Client: The target is a PqqD family protein from Microbacterium: MTTDPPVRGREPRWRVDEHVAWTESEGRVVVLPLTAPDSPPMALAGSAGVIWSLLVEHGPVGEDDLVTMISEEFELDAQQVQTDVVSLLTELRSRRAASCD

The starting binder is a nanobody, numbered sequentially along its chain: EVQLVESGGGLVQPGRSLTLSCAASGFTVALVPMGWYRQAPGKQRELVAAISRRGTNYADSVKGRFTISRDNAKNSIYLQMNSLRPEDTALYYCAAEGYLDGGLYWGQGTQVTVSS

The two are predicted to dock like this:
Amino acid sequence: MTTDPPVRGREPRWRVDEHVAWTESEGRVVVLPLTAPDSPPMALAGSAGVIWSLLVEHGPVGEDDLVTMISEEFELDAQQVQTDVVSLLTELRSRRAASCD
Amino acid sequence: EVQLVESGGGLVQPGRSLTLSCAASGFTVALVPMGWYRQAPGKQRELVAAISRRGTNYADSVKGRFTISRDNAKNSIYLQMNSLRPEDTALYYCAAEGYLDGGLYWGQGTQVTVSS
Repeated sequence: MTTDPPVRGREPRWRVDEHVAWTESEGRVVVLPLTAPDSPPMALAGSAGVIWSLLVEHGPVGEDDLVTMISEEFELDAQQVQTDVVSLLTELRSRRAASCD
Repeated sequence: EVQLVESGGGLVQPGRSLTLSCAASGFTVALVPMGWYRQAPGKQRELVAAISRRGTNYADSVKGRFTISRDNAKNSIYLQMNSLRPEDTALYYCAAEGYLDGGLYWGQGTQVTVSS
């Protein structure tokens, strides 16, 4: 008799940090984490703006779901974009613009 | 590490065509704005063509003659240059915009010389 695989919790879920100001104007997203007072605002280039919008719209959201959404938006293989997505999320977290649980 | 490596430059006669390639590593070309710039001797570097999720954009001096494109499988962008003129002679650079800092990463450049 085989045992069922263990039930796992969901992967870490990403969201916009709770103390972040941001705006979108003329196709540009600018983000200002309020808990990092010496940091300049971040101007999000290329797909970073799309990823930000997905966090705003769908957060809390899993990393794999974000990768899937980006791969579909840009018509790219998910494995091809995964490193870019993970690197961006990690950078947003280090700048206190995004968090995960 | 981000790297951009241009190739395809050379000496060609006016009216001929040339294709430049830019192979990228360390990021996915489809996810950031990229472009081709050129610098002729004694002049400032100028944008020739750009490609992003919003489409393509060209300098007025090359519209209708040059085409920028992207091959996601090869993680590369290209510049097809048709109807080349002596004034197109320049060192051509590939450039990519960083995700969060707005700065440009540059390749080393490839020389295009159009001469009879």

Consultant: Every structure and every gain, loss or neutral result here is computed rather than measured.

Client: What does Y99A do in the binder's CDR3?

Consultant: Tyr99 rests against target Ala48, hydrogen-bonds to Asp84 and pairs its backbone with that of Ala45. With alanine, the modelled interaction gets far weaker than the starting baseline. No reliable pose emerges, but a methyl group may cover too little of this surface.

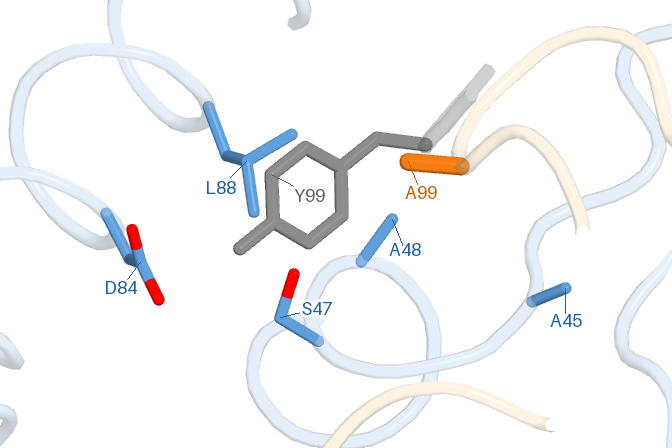
Y99A, with the old side chain in gray, the new in orange and target residues, including Ala45, Ala48 and Asp84, in blue. Each close-up shows one of several predicted models, with close polar atoms joined by dashes; the text goes by what most predictions agree on, which may be fewer bonds.

Client: And a longer side chain, Y99R?

Consultant: This replaces the same ring beside target Ala48 and Asp84. The predicted interaction weakens. Arginine's contacts are uncertain, though a positive charge near the acidic Asp84 apparently does not make up for what is removed.

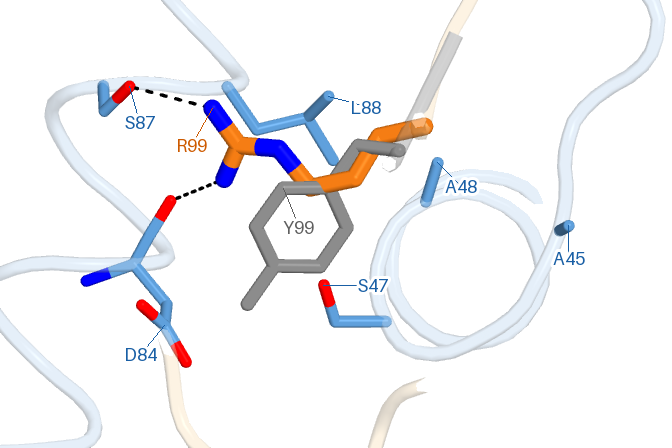
Y99R near target Ala45, Ala48, Asp84 and Ser87.

Client: How about Y99F?

Consultant: That removes only the hydroxyl, Tyr99's likely link to target Asp84. The modelled interaction becomes much weaker, with no dependable pose. The hydroxyl may help seat an aromatic ring here, which need not mean that every side chain requires that bond.

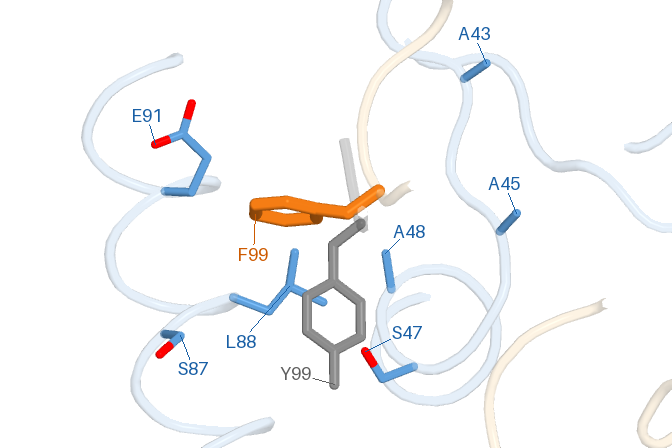
Y99F near target Ala45, Ala48, Leu88 and Glu91.

Client: What happens with Y99S?

Consultant: Serine keeps a hydroxyl but drops the ring that reaches target Ala48. The result is a far weaker predicted interaction. Its placement is unresolved; serine is probably too short to reproduce tyrosine's packing or reach Asp84.

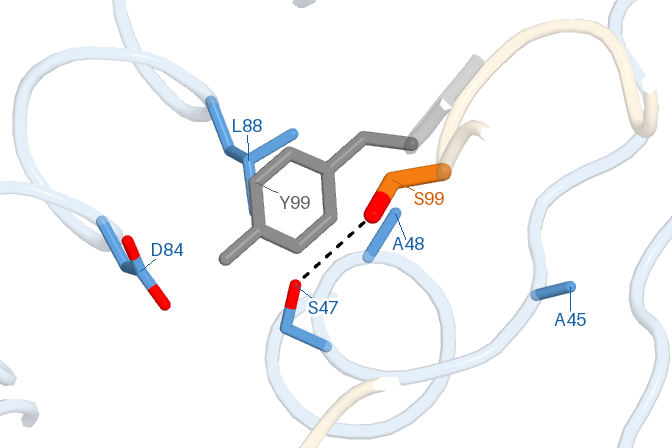
Y99S near target Ala45, Ala48 and Asp84.

Client: What about L31F in CDR1?

Consultant: Leu31 nestles among target Ser47, Phe74, Leu76, Val81 and Asp84, and its backbone hydrogen-bonds to Ser47. Phenylalanine makes the modelled interaction much weaker. There is no trustworthy pose, but the rigid ring may be too bulky for this largely hydrophobic pocket.

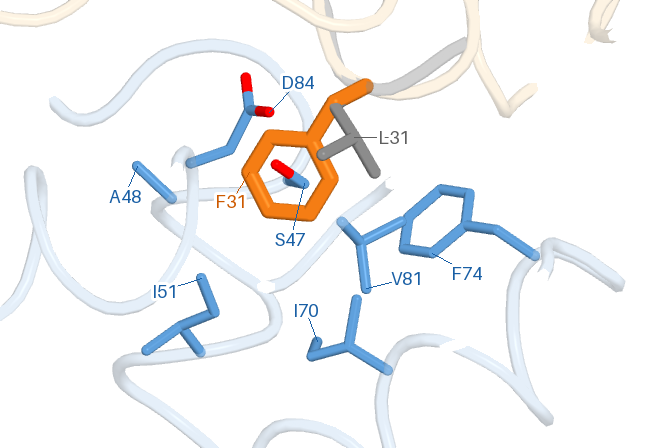
L31F laid onto the earlier design's pose, near target Ser47, Phe74, Val81 and Asp84.

Client: How does G98R fare?

Consultant: Gly98 in CDR3 only grazes target Ala45. The predicted interaction weakens sharply, and the contacts do not explain why, since the variant has no settled pose. The loop might need glycine's flexibility or small size.

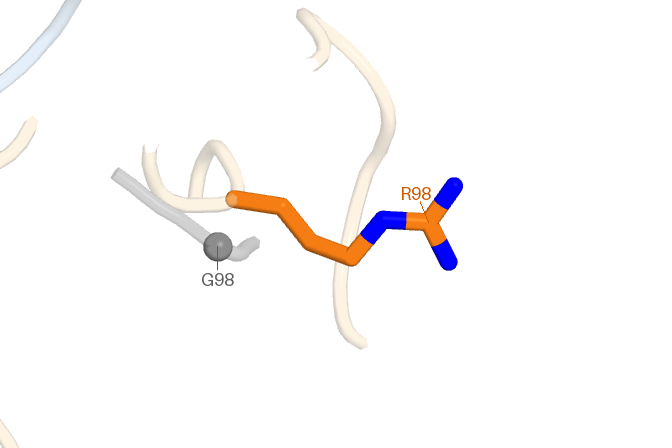
G98R, with no target residue close enough to be drawn.

Client: And R53I in CDR2?

Consultant: Arg53 lies against target Val50 and Phe74. This substitution gives a weaker modelled interaction. Isoleucine cannot be placed with confidence; its branching next to the backbone may fit poorly, even beside hydrophobic neighbours.

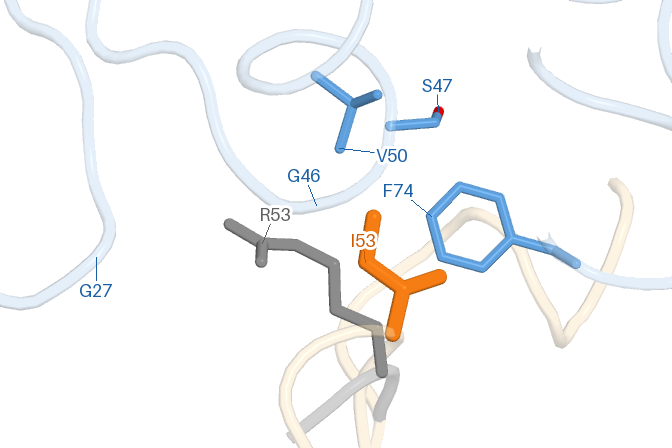
R53I near target Ser47, Val50 and Phe74.

Client: What does L100Q do?

Consultant: Leu100 in CDR3 leans on Leu88, Glu91 and Arg95 of a target helix. With glutamine, the computed interaction is far weaker. No clear pose results, but a polar amide plausibly suits this patch less than a hydrocarbon does.

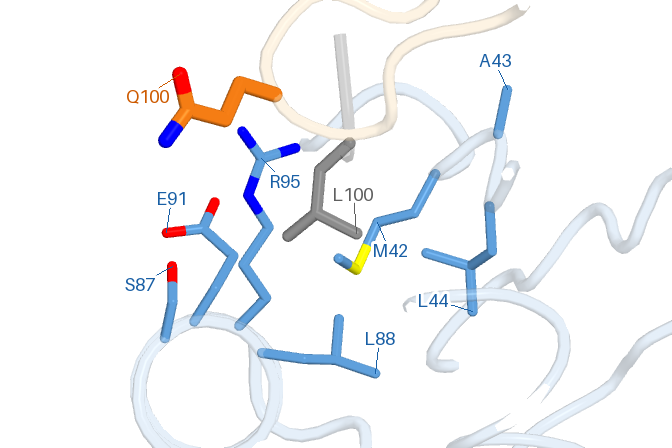
L100Q near target Met42, Leu88, Glu91 and Arg95.

Client: And L100V?

Consultant: The same leucine, against target Leu88, Glu91 and Arg95, gives way to a shorter hydrophobe. The modelled interaction gets stronger, and this variant becomes the baseline. Val100 touches target Met42 and Glu91, while binder Asp101 gains a hydrogen bond to the backbone of target Ala43. The smaller side chain may let CDR3 settle against that target strand.

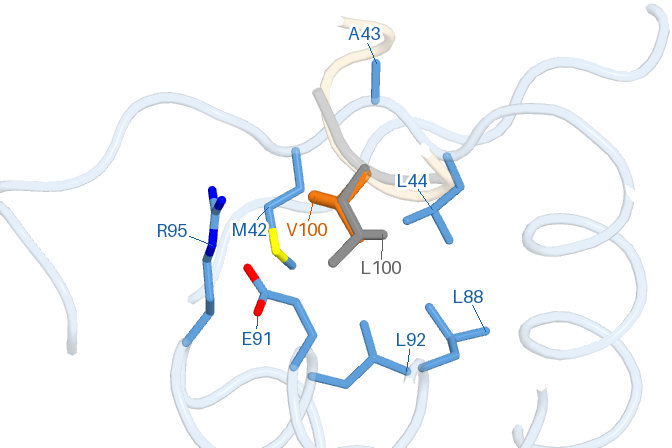
L100V near target Met42, Ala43, Leu44 and Glu91.

Client: What does adding G102V do?

Consultant: Binder Gly102 just brushes target Ala43. The predicted interaction comes out weaker, so glycine stays. Val102 scarcely reaches target Arg28 and Ala43, and although Val100 picks up target Leu44, Asp101 loses its new bond to Ala43. The added bulk may shift the loop for little return.

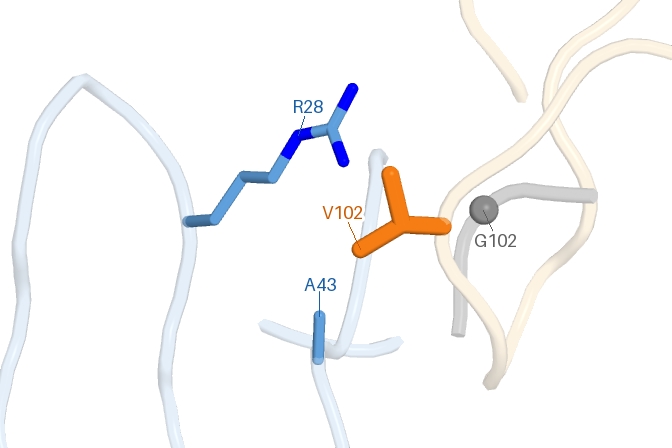
G102V near target Arg28 and Ala43.

Client: How about R53H?

Consultant: In this baseline, Arg53 rests on target Phe74. Histidine strengthens the modelled interaction and is carried forward with L100V. It keeps the Phe74 contact, and Val100 gains packing against target Leu44. However, binder Thr28 stops packing against target Gln80, and Asp101 loses its hydrogen bonds to target Ala43. A compact, flat ring may suit Phe74, though these mixed changes do not clearly explain the gain.

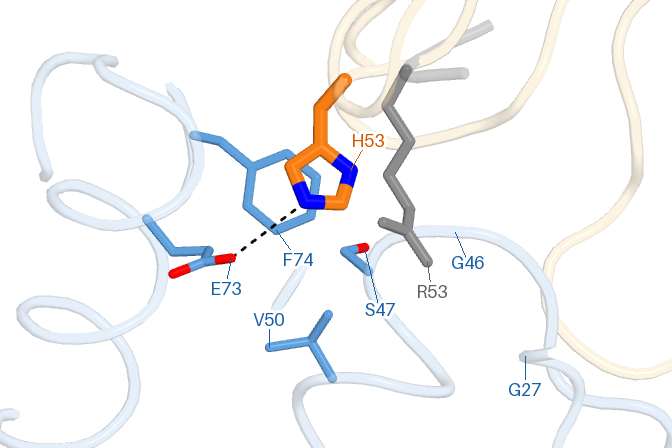
R53H near target Val50, Glu73 and Phe74.

Client: What comes of D101Y?

Consultant: Binder Asp101 now forms a salt bridge with target Arg95. The predicted interaction is essentially unchanged, and the baseline stands. Tyr101 makes a backbone-to-backbone hydrogen bond with target Ala43, which perhaps offsets the lost charge pair.

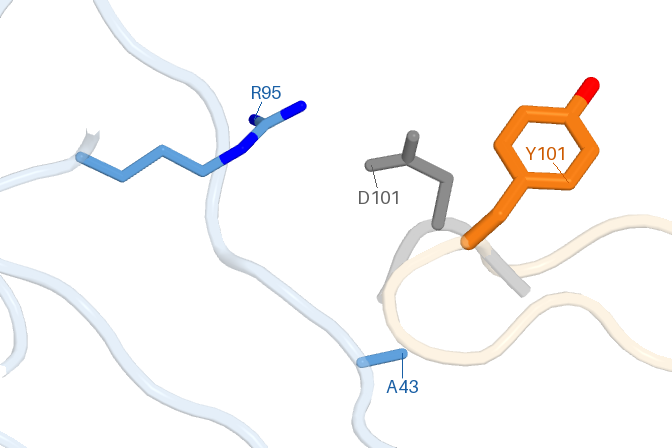
D101Y near target Ala43 and Arg95.

Client: What about Y99L?

Consultant: Here Tyr99 contacts target Ala48, Asp84 and Leu88, with hydrogen bonds to Asp84 and the Ala45 backbone. The modelled interaction grows stronger, so Y99L joins R53H and L100V in the baseline. Leu99 keeps the Ala45 backbone bond and sits against target Gly46. The bond from position 99 to Asp84 is gone, as is binder Thr28's bond to the target Gln80 backbone.

Leucine may offer useful nonpolar bulk without a ring to seat. The earlier substitutions at 99 are on the starting design, however, so the changed surroundings could also matter.

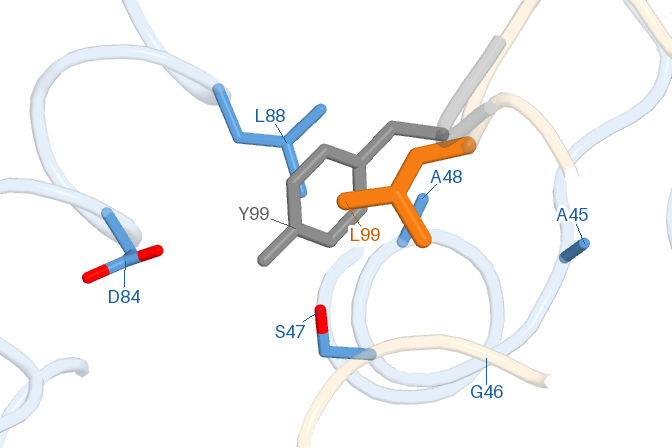
Y99L near target Ala45, Gly46, Ala48 and Asp84.

Client: And N57S?

Consultant: Asn57 in CDR2 has no lasting contact with the target. The computed interaction stays about level, and asparagine is retained. Serine makes no steady contact either, so the position probably lies outside the interface.

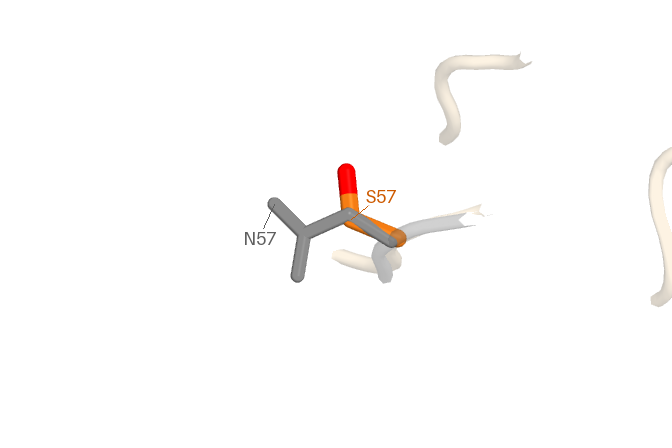
N57S, with no target residue near enough to be shown.

Client: What does D101G do?

Consultant: In the current baseline, Asp101 only skims target Ala43. Predicted strength hardly moves, and the substitution is not kept. Gly101 gains a backbone hydrogen bond with Ala43, while Val100 loses its own and picks up target Glu91. This looks like an even trade between neighbours.

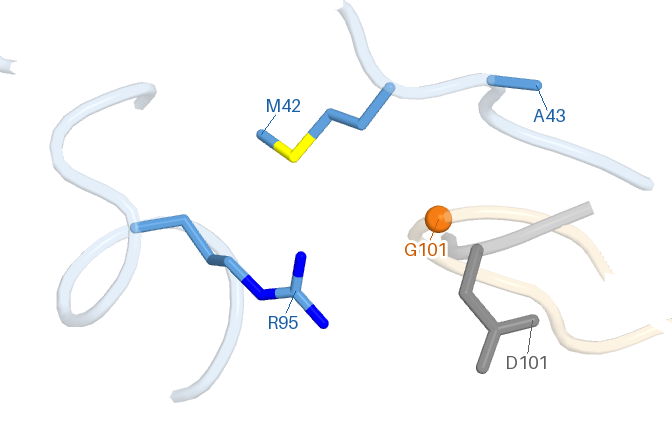
D101G near target Met42, Ala43 and Arg95.

Client: And A30G in CDR1?

Consultant: Ala30 sits against target Leu76. The modelled interaction is about the same, so alanine remains. Gly30 makes only glancing contact with target Phe74 and Leu76, while binder Leu99 gains packing against target Ala48, possibly compensating for the missing methyl.

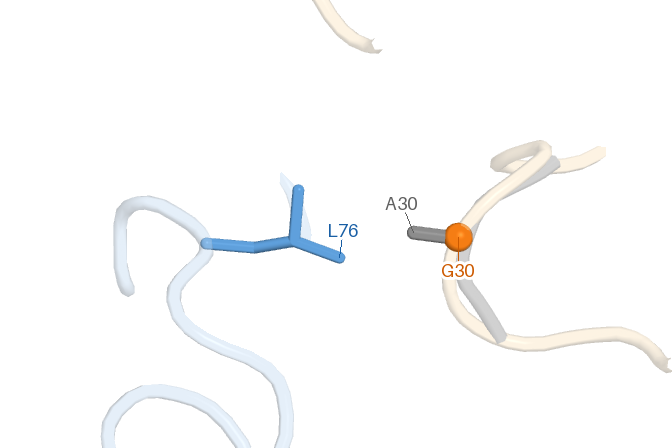
A30G near target Leu76.

Client: Which design comes out best overall?

Consultant: The one carrying R53H, Y99L and L100V: EVQLVESGGGLVQPGRSLTLSCAASGFTVALVPMGWYRQAPGKQRELVAAISHRGTNYADSVKGRFTISRDNAKNSIYLQMNSLRPEDTALYYCAAEGLVDGGLYWGQGTQVTVSS

Its modelled interaction is far stronger than the starting design's, and the interface is predicted with moderate confidence.

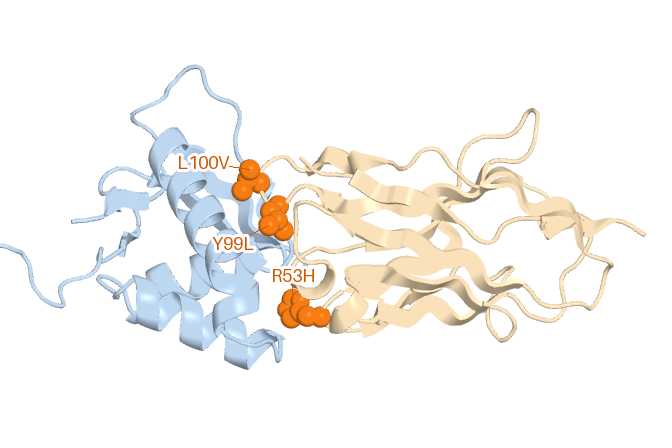
The whole final complex, with the target in pale blue, the binder in pale orange and the side chains that differ from the start as orange spheres.

Client: So what does this target want from a binder?

Consultant: The predictions favor moderately sized hydrophobic side chains supported by backbone hydrogen bonds. In CDR3, that means leucine at 99 against target Gly46 and valine at 100 against target Leu44, their backbones pairing with Ala45 and Ala43 respectively. In CDR1, Leu31 fills the pocket lined by target Phe74, Leu76 and Val81 and bonds to Ser47. In CDR2, histidine is the preferred residue tried at 53, beside Phe74.

Binder Thr28 also hydrogen-bonds to target Asp84, Glu97 forms a salt bridge with target Arg28, Pro33 covers target Ala45 and Gly46, and framework Asn72 meets target Leu76, though no variant tests these positions.

The predictions disfavor phenylalanine at binder position 31, isoleucine at 53, glutamine at 100, and arginine or valine in place of Gly98 or Gly102 respectively. At 99, they disfavor alanine, serine, arginine and phenylalanine, at least in the starting design. Positions 30, 57 and 101 tolerate the substitutions tried, with no clear predicted gain.